# Fitting a helical minibinder to a YhcH/YjgK/YiaL family protein

The site on this YhcH/YjgK/YiaL family protein from Veillonella poses a problem of mixed chemistry. Its strands and loops set nonpolar side chains among acids, bases and backbone groups, and a binder must cover the former without depriving the latter of polar partners. All the complexes described here are computed models, and the binding outcomes are predictions drawn from them, not measurements.

Target sequence: MIFGNVNVNYKGLGYSPVLVKVLDWLKTTDIKKLELGRHDIDGDNIFALVQDVTTKKMADTRPEAHKKYLDVQFVVDGQEKMGFVPDYGIEKVVEAHDDKDLYFYASEISDEAFVLATSGSYVIFFPEDIHRPCCAVNDEPSRVLKVVVKVAMDLLA

Starting binder, 75 residues: QPLTKEEFFDTFMNQAKAQEKLMKDGKDKFDGFLIQFEYYFKQDLEYFGLDPDYYFALFESDPEAFFDEMYELFQ

Predicted starting complex, target first:
Amino acid sequence: MIFGNVNVNYKGLGYSPVLVKVLDWLKTTDIKKLELGRHDIDGDNIFALVQDVTTKKMADTRPEAHKKYLDVQFVVDGQEKMGFVPDYGIEKVVEAHDDKDLYFYASEISDEAFVLATSGSYVIFFPEDIHRPCCAVNDEPSRVLKVVVKVAMDLLA
Amino acid sequence: QPLTKEEFFDTFMNQAKAQEKLMKDGKDKFDGFLIQFEYYFKQDLEYFGLDPDYYFALFESDPEAFFDEMYELFQ
């Protein structure tokens, strides 16, 4: 997992060229003028999901992971907490959707850490990261404008 | 600062419209997003005091009727 902000220099940090391309898109695009929903950066290899959502109390969220895509989760406006832990193989998948690249875990995660994402924050979750996005700060739901960019792992290989 | 019911409703409706568009455009690569959408959509319906299973099924089968009913319920 990588946590940063597009207003801090992210070039020359050893990021894959494809991740730099995504961060450049997030930094230079006027996302507030985009329609909600899907925007293709490179067809199905890289696409953005522009979301205007309400954060949830932690008990109402589900920890998740993906196998074929990584997430670049980016906050445009508002704030959210995002939980994460490396997949040590001890957490149990309670609901699997192989054809949808989506796996859910039980709500209680051992040694879960959190970041506070605010305007310009990006969080990169690899397939090895169990993650819990969309958590309310202080368990008080609020509105957040965010982008989830899906990047095919094949581009990193 | 707590969200008003109007702010919740506006956010909910905007996301429902965006989701309908994705489904009509056949962008299946993020069908996992539909599963996530359904989970939180039903929670929001419960917050509004509405039957989550009925209205999600209506959204899936007849989104135009879903939007008409929702706007009538909330003006």

Helix 1 of the binder lies against target L36, R38 and the strand from D52 to T54. A loop leads to helix 2, which meets target K56, the stretch from D60 to E64, and L102 and F104. Each candidate is made by editing the incumbent, the best binder so far.

## The two helices and their connecting loop

Engineered into the starting binder, K21D/Y39E is predicted to loosen binding greatly. Binder K21 only grazes target E35, whereas binder Y39 rests against target R62 and hydrogen-bonds to the backbone of target D60. The candidate cannot be placed reliably on the target. Each new acid may be repelled by a target acid, but their effects cannot be separated.

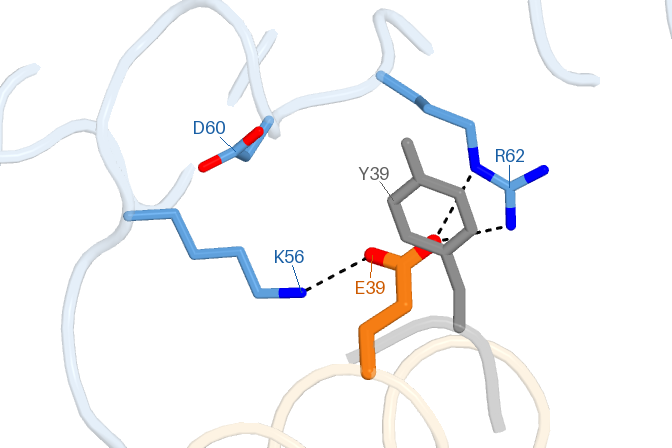
Y39E near target K56, D60 and R62, with the old side chain gray, the new one orange and target residues blue. In every panel, a dashed line is a polar contact in that particular model; a bond that most other predictions lack is treated as absent in the text.

The binder is altered by A18W, and its predicted grip is thereby much loosened. Binder A18, in helix 1, sits against target L36, and with tryptophan there no dependable complex emerges. The helix probably passes too close to the target to accommodate an indole ring.

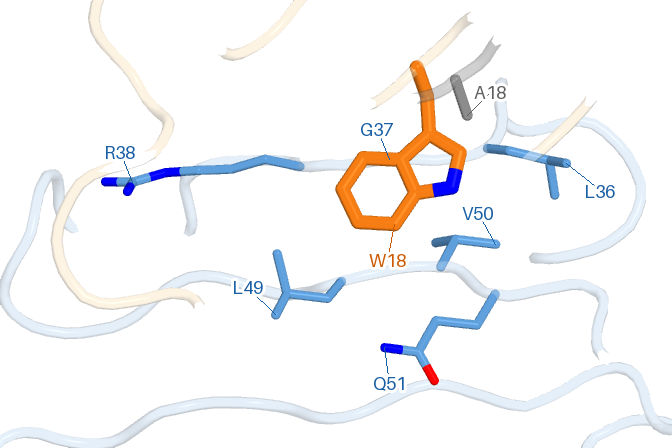
A18W beside target L36, G37, R38 and L49 to Q51.

Candidate G32L is predicted to be affinity-lowering. The loop glycine merely brushes target K100 and L102, while leucine packs against L102 and K150. Binder F30 also reaches target Y69, but binder Y39 loses its backbone hydrogen bond to target D60, suggesting that bulk in the loop shifts helix 2.

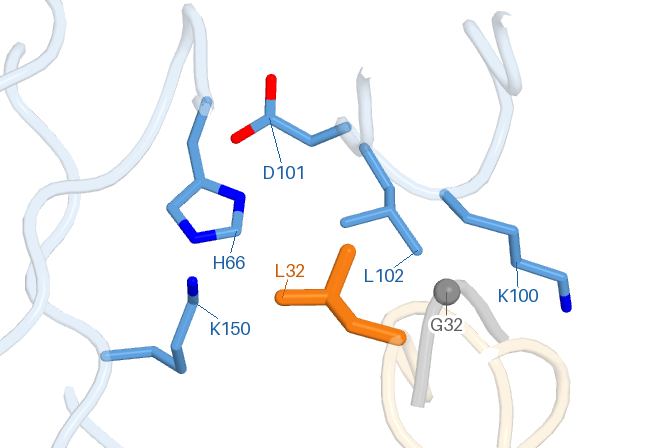
G32L among target K100, D101, L102 and K150.

The computed effect of T11N/F33N/Q36L on binding is detrimental. Binder N11 trades threonine's hydrogen bond to target R143 for bonds to target D52 and T54, and binder position 33 stays marginal. Binder L36 packs more widely than glutamine but cannot hydrogen-bond to target E64. Covering that carboxylate with hydrocarbon may outweigh the gains, although no edit is isolated.

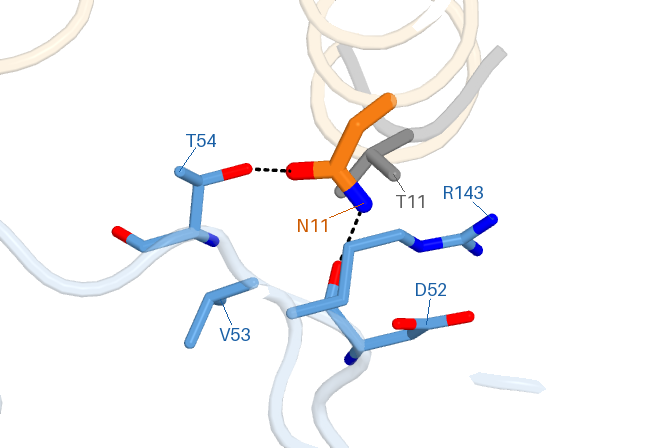
T11N beside target D52, V53, T54 and R143.

Applied to this binder, Q15K is predicted to be highly detrimental to binding. Binder Q15 lies over target D52 and V53 and hydrogen-bonds to the D52 backbone. The lysine candidate finds no convincing placement, perhaps because a charge is costly to strip of water so close to the strand.

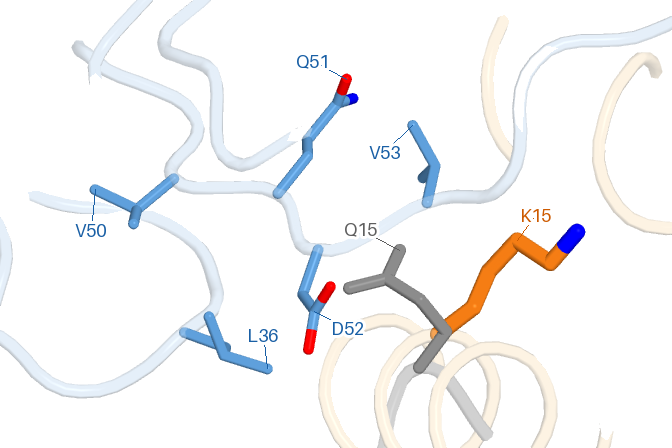
Q15K near target L36 and V50 to V53.

Relative to the incumbent, Q15V/D31V greatly weakens the modelled association, leaving the binder's position uncertain. Valine cannot reproduce the hydrogen bond of binder Q15, and its branching suits helices poorly. Binder D31 only skims target K100, but its replacement may also contribute.

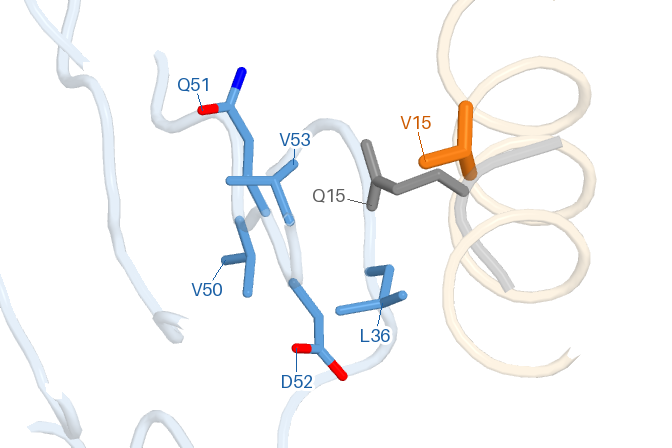
Q15V, laid onto the earlier design's pose, near target L36 and V50 to V53.

## Along the target's strands

Engineered into the incumbent, still the starting binder, F8H/L22M tightens predicted binding, and both edits are carried forward. Binder H8 rests on target T54 as phenylalanine does. Binder L22 reaches only target R38, whereas the longer, flexible methionine also covers G37 and L49. That wider fit is a plausible cause, but histidine may share the credit.

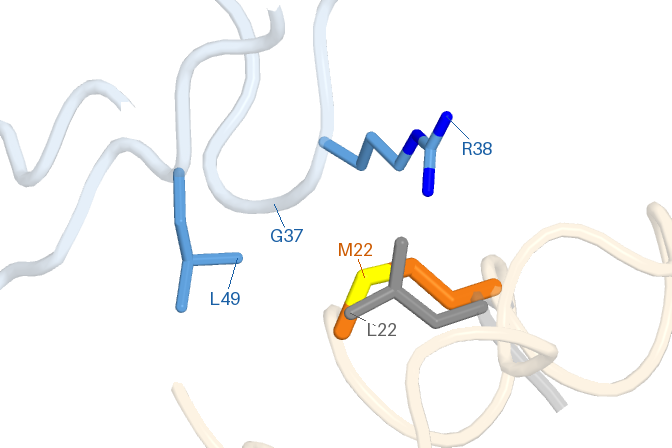
L22M against target G37, R38 and L49.

The binder is altered by Q15M/M22L, and its predicted grip stays about as it was, so the incumbent stands. Binder M15 gives up the backbone hydrogen bond but spreads over target Q51, D52 and V53, while binder L22 retreats to target R38. The hydrogen bond thus appears dispensable when a flexible, uncharged chain fills the space, though the edits could be offsetting each other.

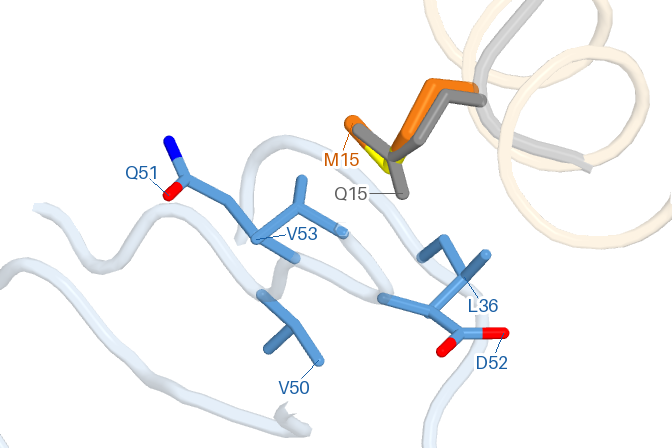
Q15M beside target L36 and V50 to V53.

Candidate Q15F/G32Y is predicted to be strongly affinity-lowering. Binder F15 keeps contact with target V53 but loses D52, and binder Y32 reaches target F47 and K150. Meanwhile binder F33 leaves target F47, and binder Q36 loses a hydrogen bond to target R62. The new rings seem to displace existing interactions.

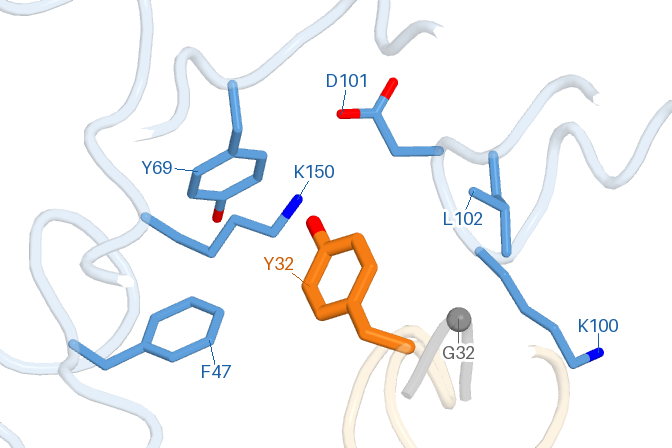
G32Y among target F47, Y69, K100, L102 and K150.

## The loop and the polar face of helix 2

The predicted effect of D31Y on binding is detrimental. Aspartate lies just within reach of target K100, whereas tyrosine settles against target F47. The added contact does not explain the decline, although losing an acid near basic target residues might.

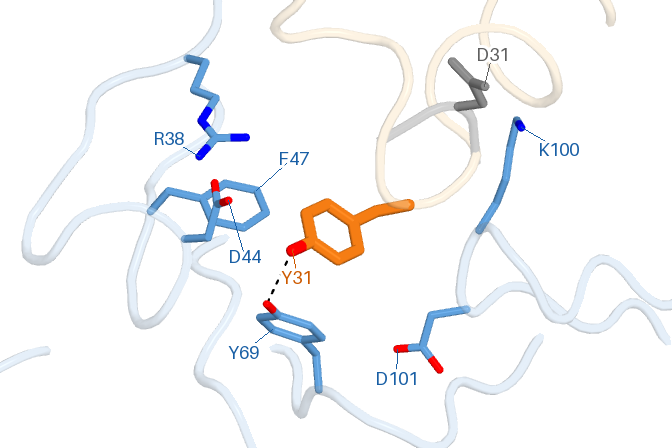
D31Y, with the old binder laid onto the new pose, near target R38, F47, Y69 and K100.

Applied to this binder, Y40F is predicted to be roughly neutral for binding, and it is not retained. Either ring lies against target K56, so the hydroxyl appears to add little. A new hydrogen bond from the backbone of binder K29 to target K100 brings no clear advantage.

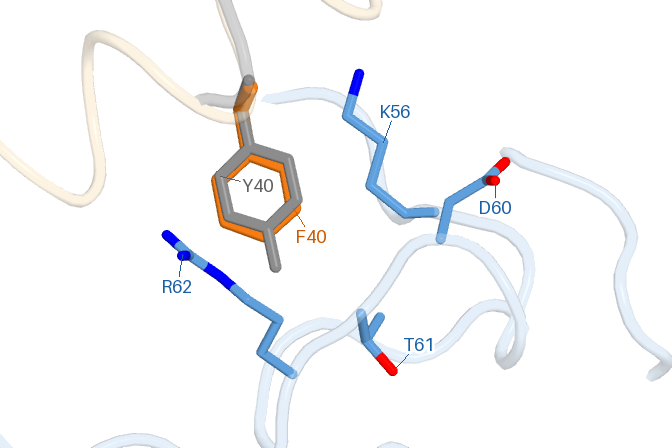
Y40F beside target K56, D60, T61 and R62.

Relative to the incumbent, L3F/Q36E/D44E weakens the computed association. Binder F3 extends from target T54 to S142 and R143, and binder E44 preserves the salt bridge to target K56. The likeliest liability is binder E36, which loses glutamine's hydrogen bonds to target R62 and E64 and brings a negative charge close to the latter's carboxylate.

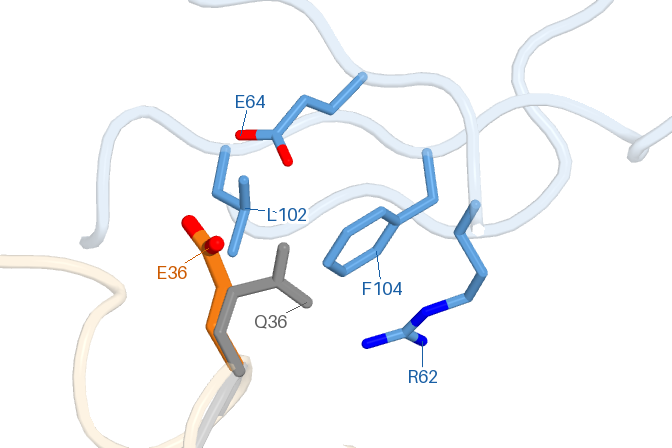
Q36E among target R62, E64, L102 and F104.

Engineered into the incumbent, K21R/F30L/D31R is expected to loosen binding sharply. The original residues make only glancing contacts, binder K21 with target E35 and the loop pair around target K100, yet the candidate yields no trustworthy complex. Charge reversal or a reshaped loop could be responsible, but the contacts cannot tell.

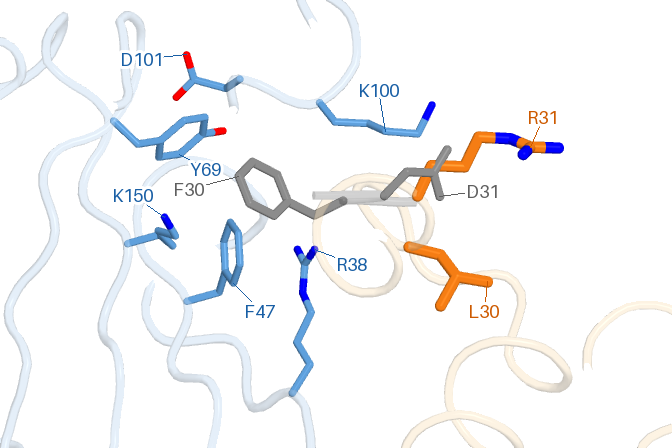
D31R and F30L near target R38, F47, K100, D101 and K150.

## Nonpolar patches and their charged borders

The binder is altered by A18E/K21R, which greatly loosens its modelled grip. Binder R21 gains a salt bridge to target E35 and a hydrogen bond to the target L36 backbone. However, binder E18 puts an acid against nonpolar target L36, and binder M22 loses target R38 and L49. The new polar bonds apparently cannot compensate for a poorly seated helix.

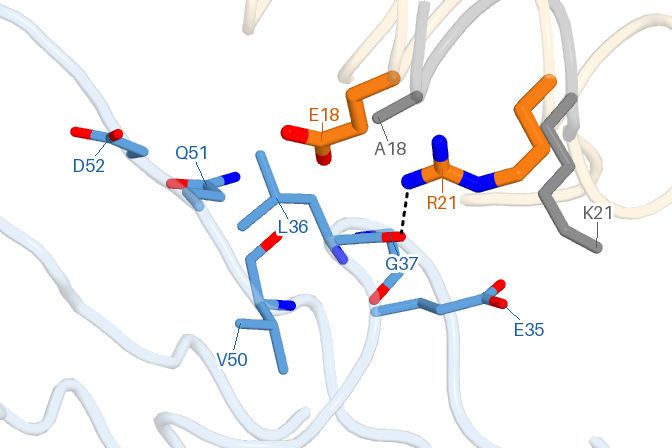
A18E and K21R beside target E35, L36 and G37.

Candidate D31Q/I35Y/D44L is computed to be strongly affinity-lowering. Binder Q31 gains contacts with target F47, L49 and the K100 backbone, and binder Y35 keeps isoleucine's partners while hydrogen-bonding to target H97. Binder L44, however, abandons the salt bridge to target K56, and binder M22, F33 and Q36 all lose interactions. Both the missing charge and crowding by tyrosine are possible causes.

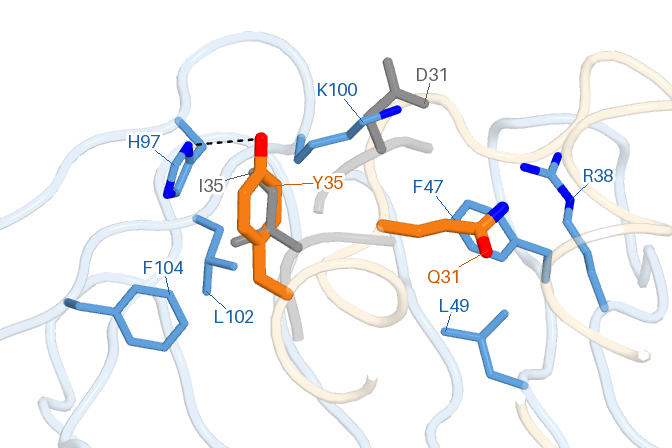
I35Y and D31Q among target F47, L49, H97, K100, L102 and F104.

The expected effect of D31L/F33Q/Y39E on binding is severely detrimental. Binder L31 remains peripheral, and binder Q33 keeps target L49 but loses the aromatic contact with target F47. Binder E39 exchanges the hydrogen bond to target D60 for a salt bridge with target R62. Such an ion pair may be poor compensation for removing the rings.

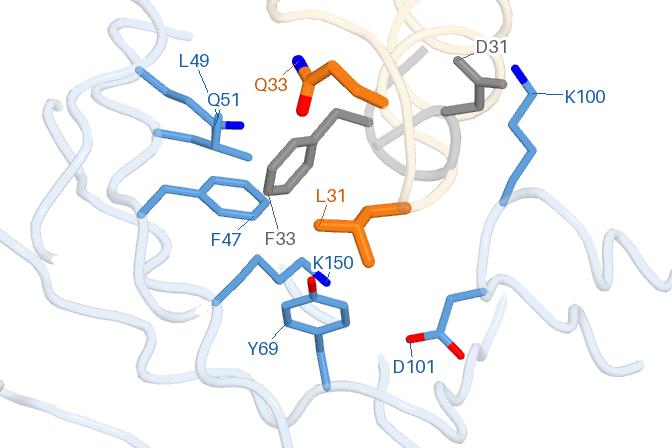
D31L and F33Q, with the old binder laid onto the new pose, near target F47, L49, Q51 and K100.

## Helix 1 and the amino terminus

Applied to this binder, A18G/K21E is predicted to be detrimental to binding. Binder G18 scarcely reaches target L36, binder E21 has no lasting partner, and binder Q15 no longer packs against target D52. Glycine removes a contacting methyl group and tends to destabilize helices, though an acid near target E35 may also be costly.

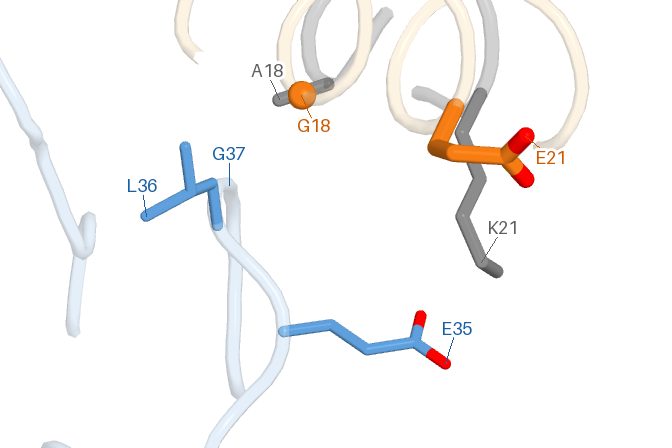
A18G and K21E beside target E35, L36 and G37.

Relative to the incumbent, L3I strengthens the predicted association and is carried forward. Leucine meets only target T54, whereas isoleucine also lies along target P141, S142 and R143, with its backbone hydrogen-bonded to that of P141. Binder T11 and N14 gain contacts with target D52 as well. Because the side chains are isomers, the benefit probably comes from shape, with branching near the backbone favoring an extended chain.

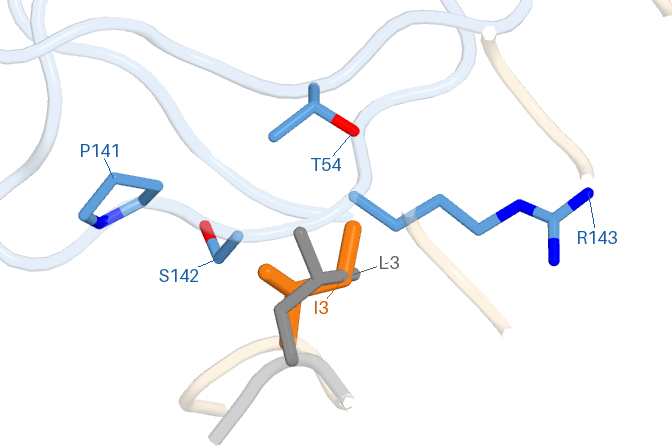
L3I against target T54, P141, S142 and R143.

Engineered into the incumbent, Q1S/D10E/E20A tightens predicted binding and is retained. Binder D10 hardly reaches target R143, but glutamate, one methylene longer, lies against it and forms a salt bridge. Binder S1 only brushes target S142, and binder position 20 has no stable contact before or after. The salt bridge is the most evident explanation, although D10E is not tested alone.

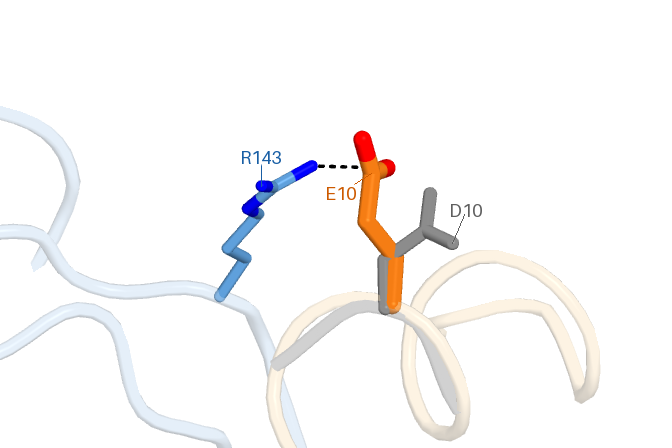
D10E beside target R143.

## The interface as a whole

The best design overall carries Q1S/L3I/F8H/D10E/E20A/L22M and is predicted to bind far better than the start, through a confidently modelled interface.

Final binder: SPITKEEHFETFMNQAKAQAKMMKDGKDKFDGFLIQFEYYFKQDLEYFGLDPDYYFALFESDPEAFFDEMYELFQ

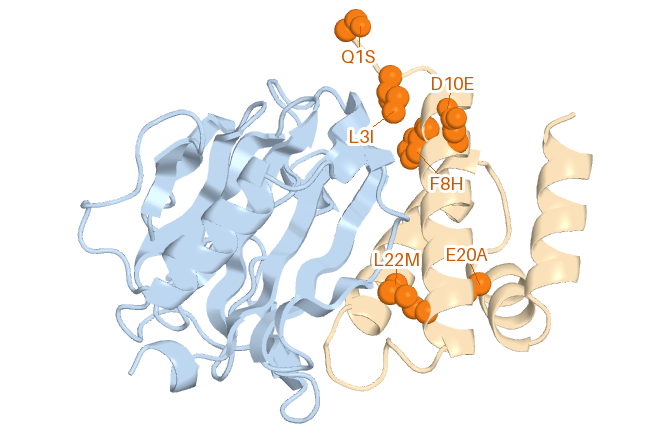
The whole final complex, with the target pale blue, the binder pale orange and side chains that differ from the start as orange spheres.

The predictions favor isoleucine at binder position 3, fitted between target T54 and P141 to R143, and probably a long acid at position 10 to reach R143. Binder H8, T11, N14 and Q15 follow the target strand around D52, with position 15 best served by a flexible, uncharged chain such as glutamine or methionine. Against target L36, binder position 18 favors alanine over the larger and smaller residues tried. Methionine at binder position 22 usefully spans target G37, R38 and L49, though its separate worth is unknown.

In the binder's loop, the predictions favor keeping D31 and G32, which in the final model form a salt bridge with target R38 and a backbone hydrogen bond with target K100, respectively. In helix 2, where the evidence comes mostly from combined edits, they favor nonpolar F33 over target F47 and L49, I35 over target L102 and F104, and a neutral amide at position 36 between target R62 and E64. Aromatic rings at binder positions 39 and 40 lie against target R62 and K56, and an acid at binder position 44 pairs with that lysine.

The models argue against bulk at binder positions 18 and 32, lysine at 15 and, less certainly, acids at 18, 36 and 39. Many candidates gain contacts yet lose predicted affinity, so the edits most worth pursuing are modest changes of length or branching that extend the interface while leaving both helices seated.